The starting design is a 67-residue minibinder that lies along the edge of a β-sheet in its target, a bacterial PrcB C-terminal domain-containing protein.

Target sequence: MRIHHLVLCLVSPLLSSCTGSSANQTTGTPFVNVPYTVVSQGIQQSIKNQQLHVVTDATQLAALTATAAFIPALPALDLDVNNLVAIFLPPGTGCDALGIVNVSESADVVLVELEKTVPGDNMPCVALVPNHGPSVLATMPKSGKSVSFAFTIRKAG

Starting binder sequence: MELIFKFKNAALYIRIEGGKVTFLYIYKRPDGIEIIIKLEFDIPPIDFDIILKNLKEFLKEVKDITQ

The predicted pose of the binder on its target:
């Protein structure tokens, strides 16, 4: 039930209706921005299925890196003070892009906001790597809160 | 205008207002991860063919992001 209020804040075309709207301040939990660092972004060559991971320790990181080839290799990650979010999407057009546009948190949840860009109706696309999907991985300060992923689909053009 | 379609672990919102159409899909995975997917586009005149085409494309993205 609380998810519909979070969703209304994310869907609004107004700049941050959760922070600028008086109605949202009475019913919503305020979100504050969280610093994050993108450590890998691009077309993933070894994972072809949808995967969303919150990696919190070295054991989970080892499991991820055993199944995925990163080029360039991931930097050294300090999972004592950070979590890693990892998003892998299946192949689309071959011209799809995926990026993190913001990370924020409330008292209850860390919200990872992503944008997936697909070619618009009049935009030509020639896929150089047709059977691979976009991916993005980022670190952020460690938190015990649950993580929600919000995707905005954008048509380029 | 808003249309709401509720399913067991998901909901689809369709909002048509002020020359904009917004599709919003909310999905709660069995492991507790919540996924929210949005597509928004402008329609200066109301044209159901454009809405249906974009809805079909949106549902494909929902499949790719949730499965």
């Amino acid at each position: 039930m609380r998810i519909h209020h979070l969703v209304l804040c994310l869907v609004s075309p107004l700049l941050s209706s959760c922070t600028g709207s008086s109605a949202n301040q009475t019913t919503g939990t305020p979100f504050v921005n969280v610093p994050y660092t993108v450590v890998s972004q691009g077309i993933q060559q070894s994972i072809k299925n949808q995967q969303l991971h919150v990696v919190t320790d070295a054991t989970q990181l080892a499991a991820l890196t055993a199944t995925a080839a990163f080029i360039p290799a991931l930097p050294a990650l300090d999972l004592d003070v950070n979590n890693l979010v990892a998003i892998f999407l299946p192949p689309g057009t071959g011209c799809d892009a995926l990026g993190i546009v913001n990370v924020s948190e409330s008292a209850d949840v860390v919200l990872v906001e992503l944008e997936k860009t697909v070619p618009g109706d009049n935009m030509p696309c020639v896929a150089l790597v047709p059977n691979h999907g976009p991916s993005v991985l980022a670190t952020m300060p460690k938190s015990g809160k649950s993580v929600s992923f919000a995707f905005t689909i954008r048509k380029a053009g | 205008m808003e249309l709401i379609f509720k399913f067991k672990n998901a909901a689809l919102y369709i909002r048509i207002e002020g020359g904009k159409v917004t599709f919003l899909y909310i999905y709660k995975r069995p492991d507790g991860i919540e996924i929210i997917i949005k597509l928004e586009f402008d329609i200066p005149p109301i044209d159901f063919d454009i809405i249906l085409k974009n809805l079909k494309e949106f549902l494909k993205e929902v499949k790719d992001i949730t499965q």

The binder's fourth strand pairs with the target strand running from F149 to I153, through backbone hydrogen bonds from binder E34, I36 and K38. On one side of this pairing, the binder's third and fourth strands meet the target's hydrophobic N-terminal segment, including L6, V7, L10 and V11. On the other, binder I33, I35, I37 and L39 cover target F149, L52, F151 and I153. The binder's helix extends the interface, with K53, E57 and E61 forming salt bridges to target D121, K155 and K116, and I65 resting against target L89 and F151.

All structures and outcomes described here are model predictions, and none is an experimental result. Each variant is made from the working design, the best found up to that point, and is compared with it. Substitutions always refer to the binder.

Relative to the starting design, L52N is predicted to make a poorer binder. Neither residue at this helix position keeps a steady contact with the target, yet the pose shifts and binder L24 loses target V11. The effect is probably indirect: asparagine is polar and a poor helix former, and may unsettle the binder's own packing. Leucine stays.

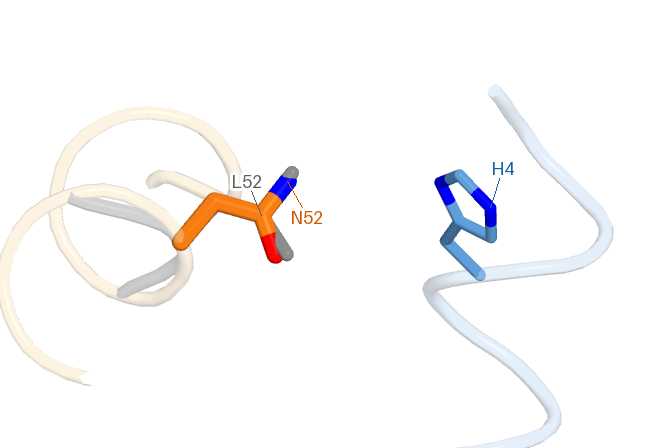
L52N near target H4, with the old binder laid onto the new pose; in the close-ups the old side chain is gray, the new one orange and target residues blue. Throughout, dashed lines are the polar contacts of just the one model drawn; the text counts only contacts that most of the models share.

What E34M does to predicted binding is strengthen it. On the fourth strand, glutamate touches target I3 and hydrogen-bonds to S148, while methionine retains only the backbone bond to F149. Nearby, binder I26 trades target I3 for L10, and binder L24 loses V7 and V11. These contacts do not readily explain the gain, although a flexible, uncharged side chain may suit the hydrophobic N-terminal segment better than a carboxylate. M34 enters the working design.

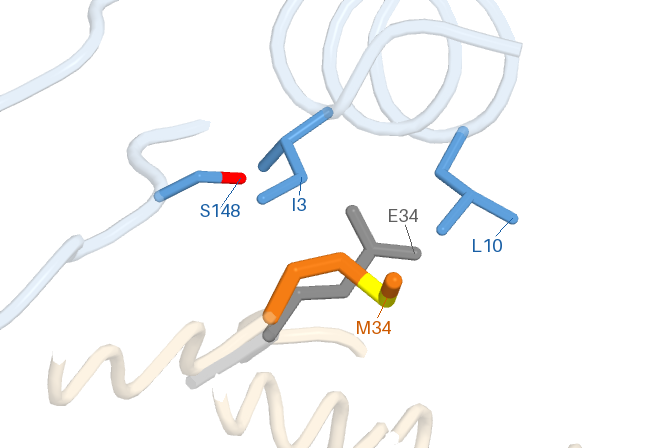
E34M with target I3, L10 and S148.

Taken together, L39E+E61Q amount to a predicted improvement. Position 39, on the fourth strand, touches target I153 as either leucine or glutamate. In the helix, Q61 replaces the salt bridge to target K116 with a hydrogen bond and still lies against K116 and I153. The pair thus moves a negative charge from helix to strand while preserving the packing. This comparison cannot divide the credit, and both substitutions are carried forward.

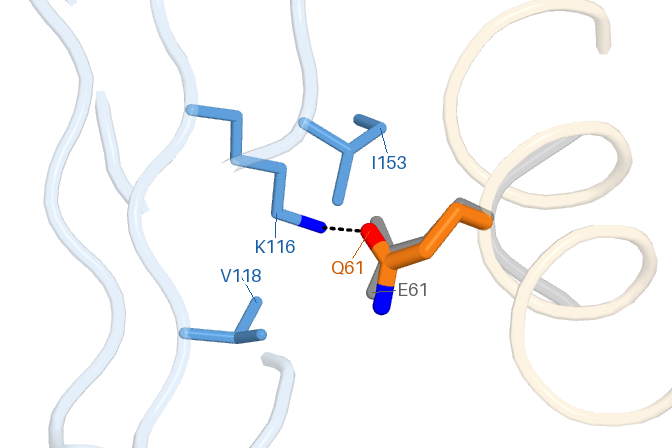
E61Q with target K116, V118 and I153.

With D64L, predicted affinity stays about where it is. Aspartate and leucine both rest against target P90 from near the end of the helix. Added hydrophobicity brings no new partner, which suggests a peripheral contact that is fairly indifferent to charge. The working design keeps D64.

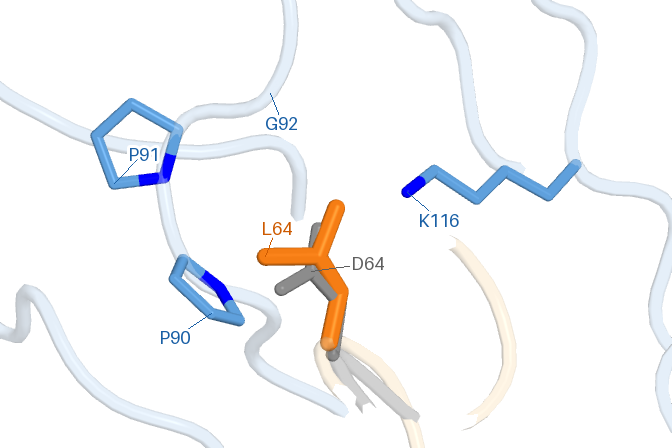
D64L with target P90, P91, G92 and K116.

I37F+T66M is expected to be a much worse binder. Isoleucine 37 spans target F151 and I153 from the paired strand, whereas phenylalanine reaches only F151. Position 66 merely grazes target Q50 with either side chain. Binder M34 gains a backbone hydrogen bond to S148, but Q61 no longer lies against K116 and D64 loses P90. The ring may be displacing the helix, though the two substitutions cannot be separated. Neither is kept.

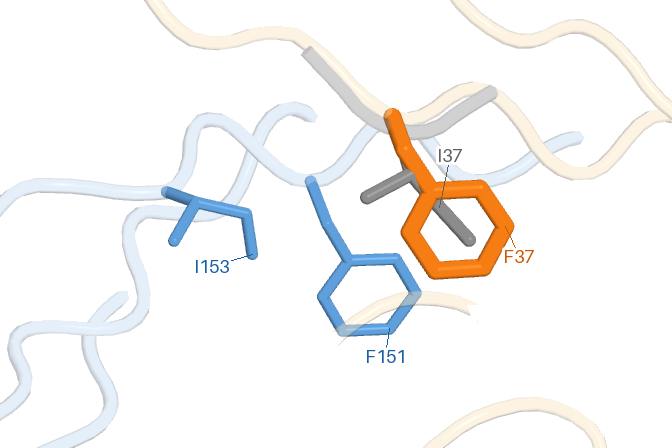
I37F with target F151 and I153.

According to the model, R15L+I65A likely diminishes binding severely, and the variant cannot be placed reliably on the target. Before the change, R15 on the second strand only brushes target M1, while I65 fills the space by L89 and F151 and hydrogen-bonds through its backbone to Q50. Shortening I65 is the more obvious suspect, but an effect of R15L on the fold is not excluded. Both are discarded.

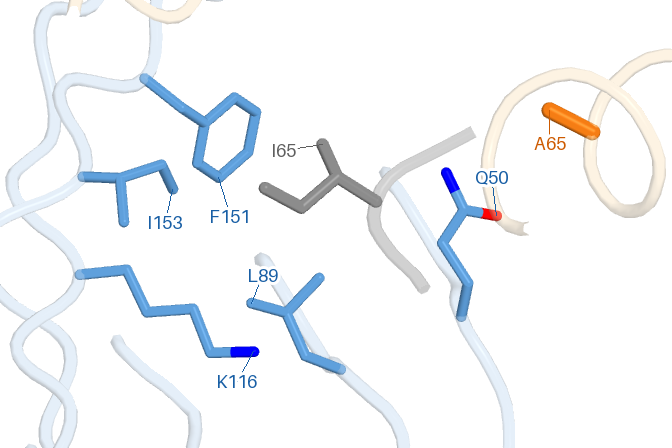
I65A with target Q50, L89, K116, F151 and I153, the variant laid onto the earlier design's pose.

Compared with the working design, D42E gives a better predicted binder. Neither acid at this fourth-strand position has a lasting target partner, so the contacts offer no explanation. Glutamate is generally better accommodated in β-strands than aspartate and might steady the strand that pairs with the target. E42 joins M34, E39 and Q61 in the working design.

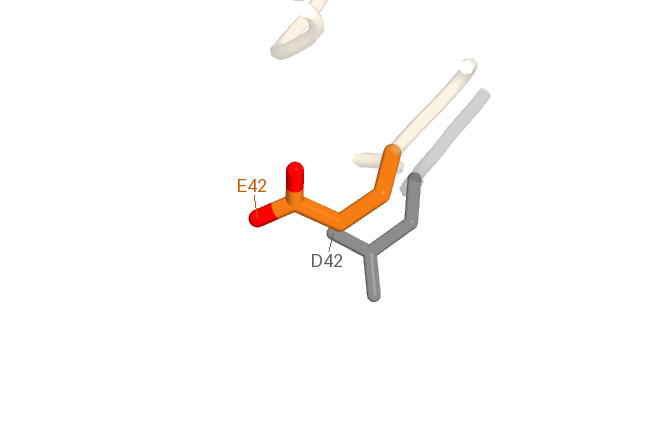
D42E, with no target residue close enough to be drawn.

The effect of Q61E is to weaken predicted binding sharply. Glutamine hydrogen-bonds to target K116 and lies against K116 and I153, whereas with glutamate the model finds no dependable arrangement of the complex. This reversion isolates Q61 as important in the present background. Because the starting design accommodates E61 in a salt bridge, the penalty probably depends on context, perhaps on the acid since introduced at binder position 39. Q61 is retained.

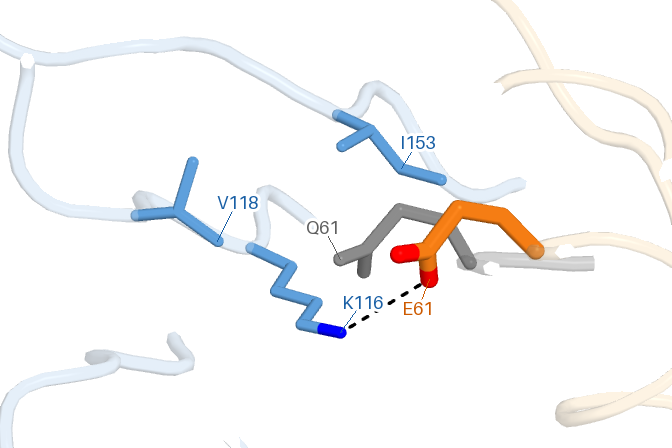
Q61E with target K116, V118 and I153.

The combination I37S+E39I is a large predicted setback. Serine 37 hardly reaches target F151 and gives up I153. Isoleucine 39 touches I153 as glutamate does, and binder I65 also comes into contact with it. Putting a small polar residue over a hydrophobic patch plausibly costs packing, but removing the charge at 39 may matter too. The working design is unchanged.

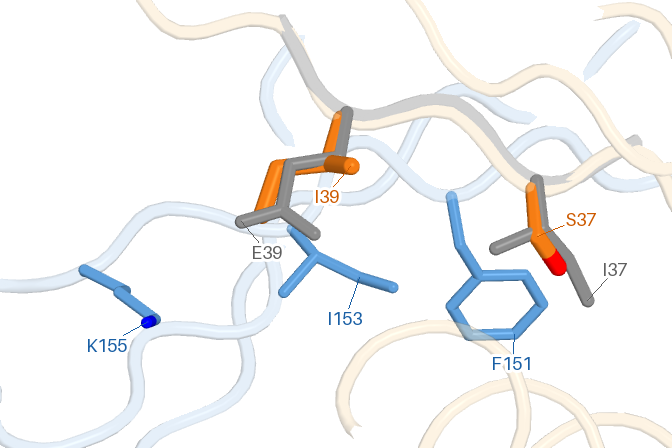
I37S+E39I with target F151, I153 and K155.

Predicted affinity falls steeply with F58V+Q61N. Both sites are in the helix, where valine loses the faint contact of F58 with target I153, and the shorter asparagine keeps the hydrogen bond to K116 and the contact with I153 but no longer lies along K116. Binder N54 also loses its hydrogen bond to K155. New contacts, from binder Y13 to target M1 and a salt bridge from D64 to K116, do not compensate. Both new residues are smaller and less helix-friendly, so either could be responsible, and neither is adopted.

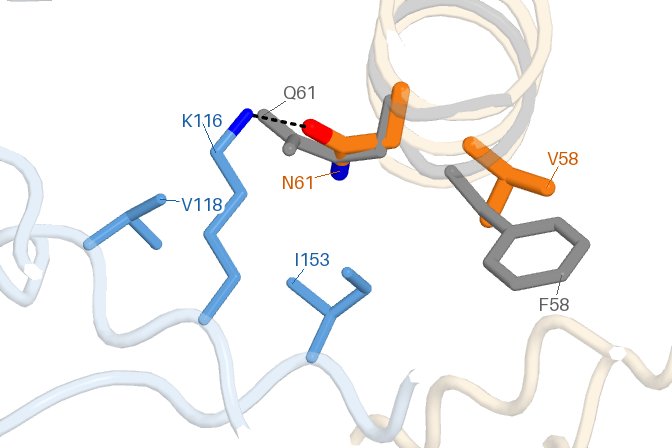
F58V+Q61N with target K116, V118 and I153.

K38I is probably a far worse binder, in the model's estimate. K38 anchors one end of the strand pairing through backbone hydrogen bonds to target F151 and I153, and with isoleucine no well-defined complex emerges. Since isoleucine could form the same backbone bonds, those contacts do not explain the loss. The length or charge of lysine may be needed, and it stays.

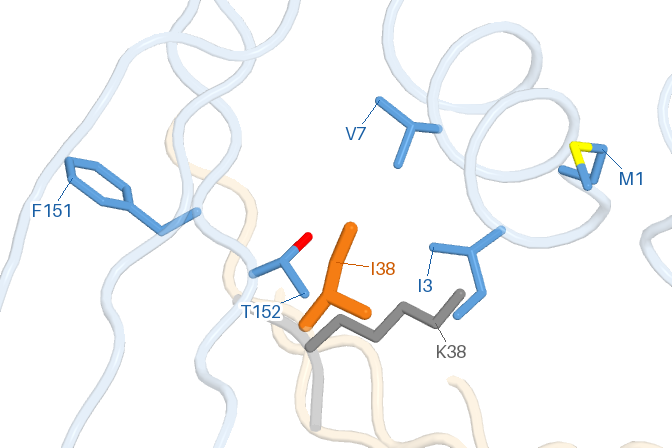
K38I with target M1, I3, V7, F151 and T152.

The model indicates that I36W greatly reduces binding. In the middle of the paired strand, tryptophan preserves the backbone bonds to target F149 and F151 and the contact with A150. The pose shifts, however, so that binder L24 and I26 lose target L6, and binder M34 loses L10. The bulky ring seems to disturb the fit of the target's N-terminal helix against the binder's sheet. I36 is kept.

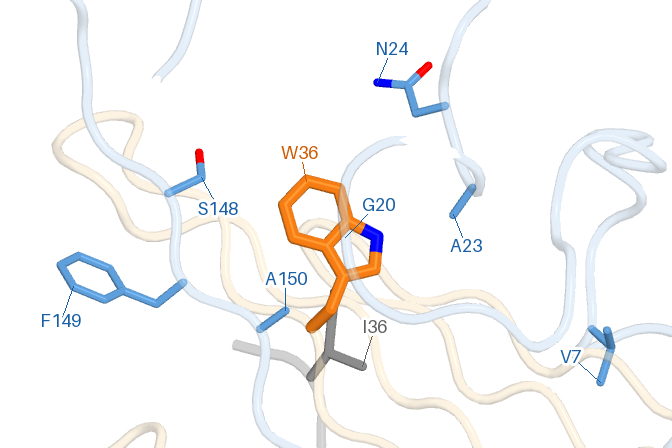
I36W with target V7, G20, A23, N24, S148, F149 and A150.

Against the working design, E39L makes a much poorer predicted binder. Both side chains touch target I153, so the direct contacts do not account for the difference. Glutamate may benefit from longer-range attraction to target K155, or from being polar at an exposed edge, either of which would also fit the result for the variant containing E39I. This reversion shows that E39, like Q61, matters individually in this background, and it remains.

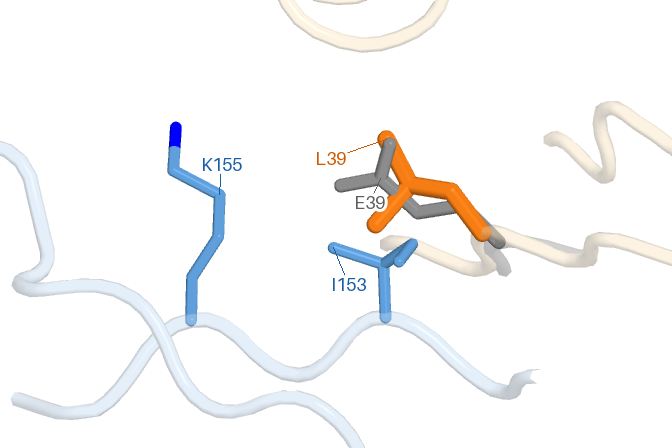
E39L with target I153 and K155.

M34Y weakens binding in the prediction. In the current working design, M34 lies against target L10 as well as pairing with F149. Tyrosine keeps both, reaches V11, hydrogen-bonds to the L10 backbone and adds a backbone bond to S148. The richer set of contacts does not translate into a better outcome, perhaps because a rigid ring adapts less easily than methionine. The substitution is not kept.

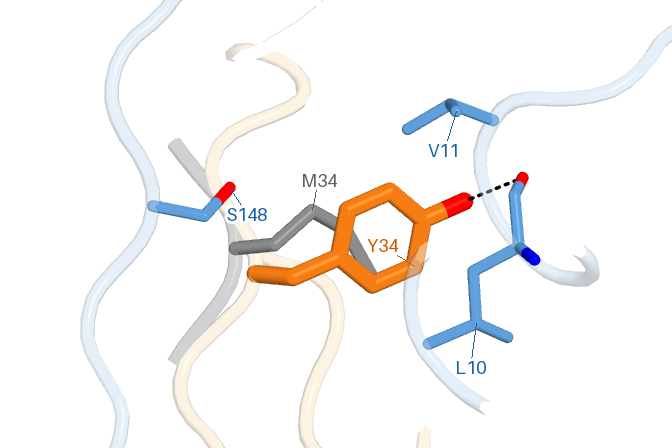
M34Y with target L10, V11 and S148.

At the same position, M34R also amounts to a predicted setback. Arginine keeps the backbone bond to target F149 but lies against S148 instead of L10, and binder I26 loses target L6. Binder R29 and I33 gain contacts with target L52, without making up the difference. Together with glutamate and tyrosine, this result suggests that the site prefers a flexible, nonpolar side chain. Methionine stays.

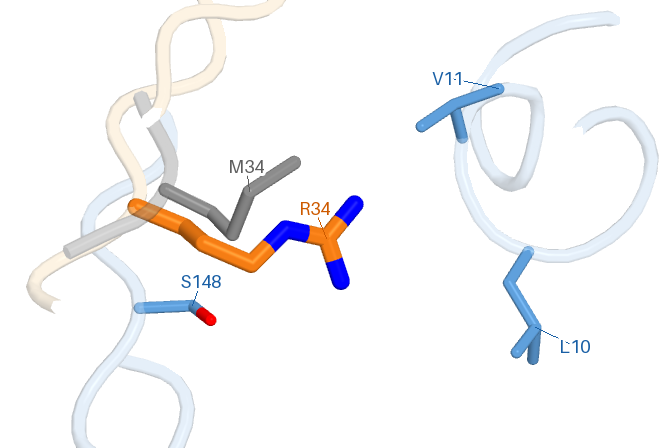
M34R with target L10, V11 and S148.

K53Q leaves predicted affinity essentially intact. Lysine at this helix position forms a salt bridge with target D121 but also sits near the like charge of K155, while glutamine has no persistent partner. Attraction and repulsion may roughly cancel, or both may be weak in water. With nothing gained, the working design keeps K53.

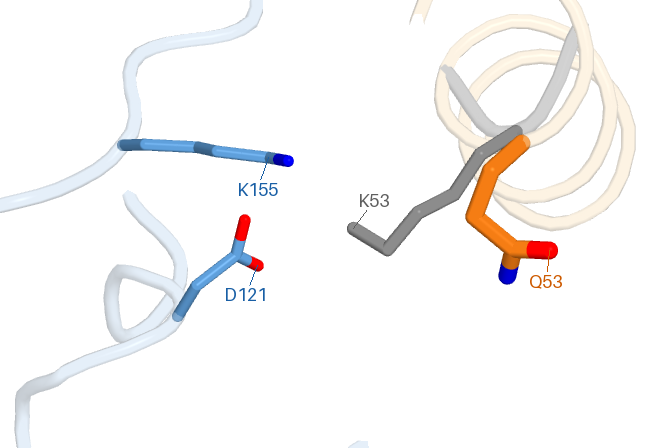
K53Q with target D121 and K155.

I65F is expected to bind far less well. Phenylalanine retains the backbone bond to target Q50 and the contacts with L89 and F151, and extends to K116 and I153. Meanwhile binder I37 loses F151, and K53 moves away from D121 and K155. The ring appears to crowd a space that isoleucine already fills, at the expense of both strand and helix. I65 is retained.

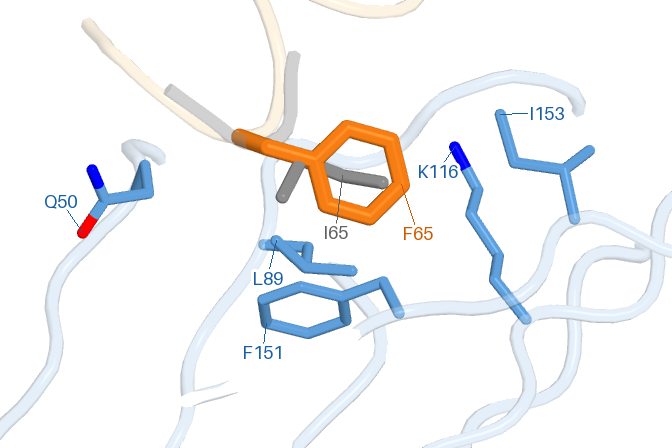
I65F with target Q50, L89, K116, F151 and I153.

By the model's account, I36G likely impairs binding severely. Glycine keeps the backbone bonds to target F149 and F151 but has no side chain to meet A150. The pose shifts and binder L24 loses target L6. Since tryptophan also fares badly, the position seems to need a medium-sized side chain, and the flexibility of glycine may further loosen the strand. Isoleucine stays.

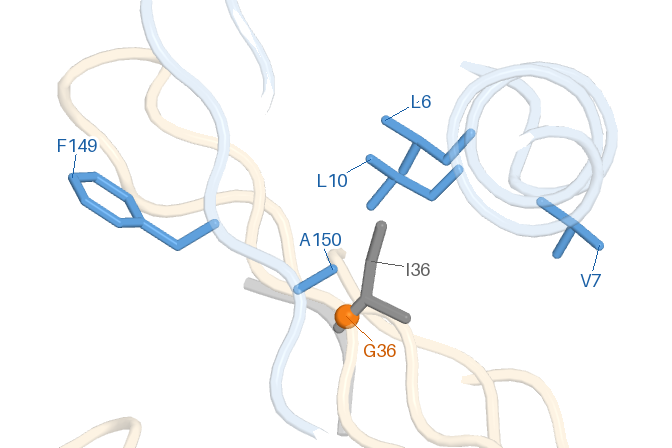
I36G with target L6, V7, L10, F149 and A150.

Relative to the working design, I33W yields a far poorer predicted binder. Isoleucine rests on target F149 at the start of the paired strand, and with tryptophan the model cannot settle on a binding mode. Excess bulk is a plausible cause, although there is no reliable structure from which to confirm it. I33 is kept.

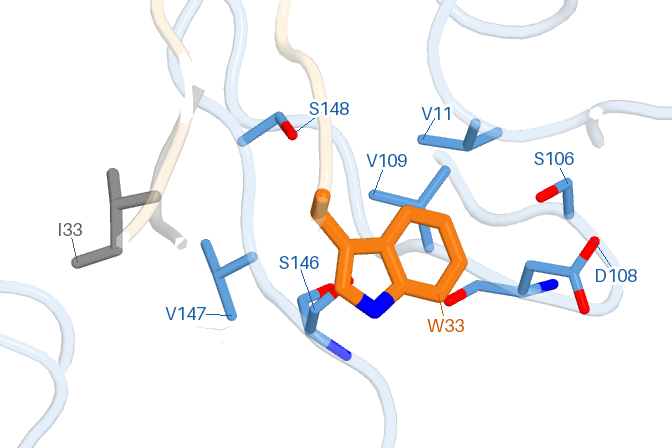
I33W with target V11, S106, D108, V109, S146, V147 and S148, the variant laid onto the earlier design's pose.

The best design overall carries E34M+L39E+D42E+E61Q. It is predicted to bind far better than the starting design, and its interface is modelled with confidence.

Final binder sequence: MELIFKFKNAALYIRIEGGKVTFLYIYKRPDGIMIIIKEEFEIPPIDFDIILKNLKEFLKQVKDITQ

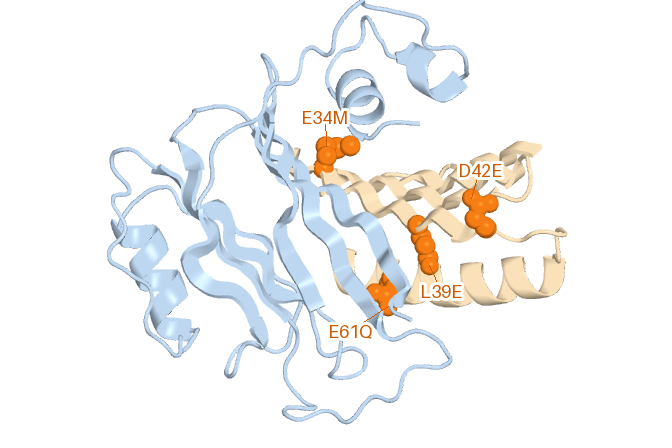
The final complex, with the target in pale blue, the binder in pale orange and the side chains that differ from the start as orange spheres.

For this target, the predictions favor a binder strand that pairs with target F149, F151 and I153 through the backbone of positions 34, 36 and 38. Around this pairing they favor aliphatic side chains of moderate size: isoleucine at 33 against F149, at 36 against A150, and at 65 against L89 and F151. Isoleucines 35 and 37 complete the cover of target L52, F151 and I153, though 35 is untested and 37 is changed only alongside other substitutions. Toward the target's N-terminal helix, binder L24, I26 and a flexible, nonpolar M34 meet L6 and L10.

At the polar margin, the predictions favor lysine at 38, glutamate at 39 beside target I153, and a neutral glutamine at 61 against K116. Binder N54 and E57 engage target K155, while positions 53 and 64 tolerate the replacements tried. Away from the interface, leucine at 52 and glutamate at 42 are preferred, presumably for the sake of the binder's own structure.

The changes the predictions disfavor are large aromatic rings at 33, 34, 36 or 65, removal of the side chain at 36, charge at 34, and aliphatic replacements at 38 or 39. An added contact or salt bridge is not in itself a predicted gain, and the favored side chains are those that fit the available space while leaving the strand pairing and its neighbors in place.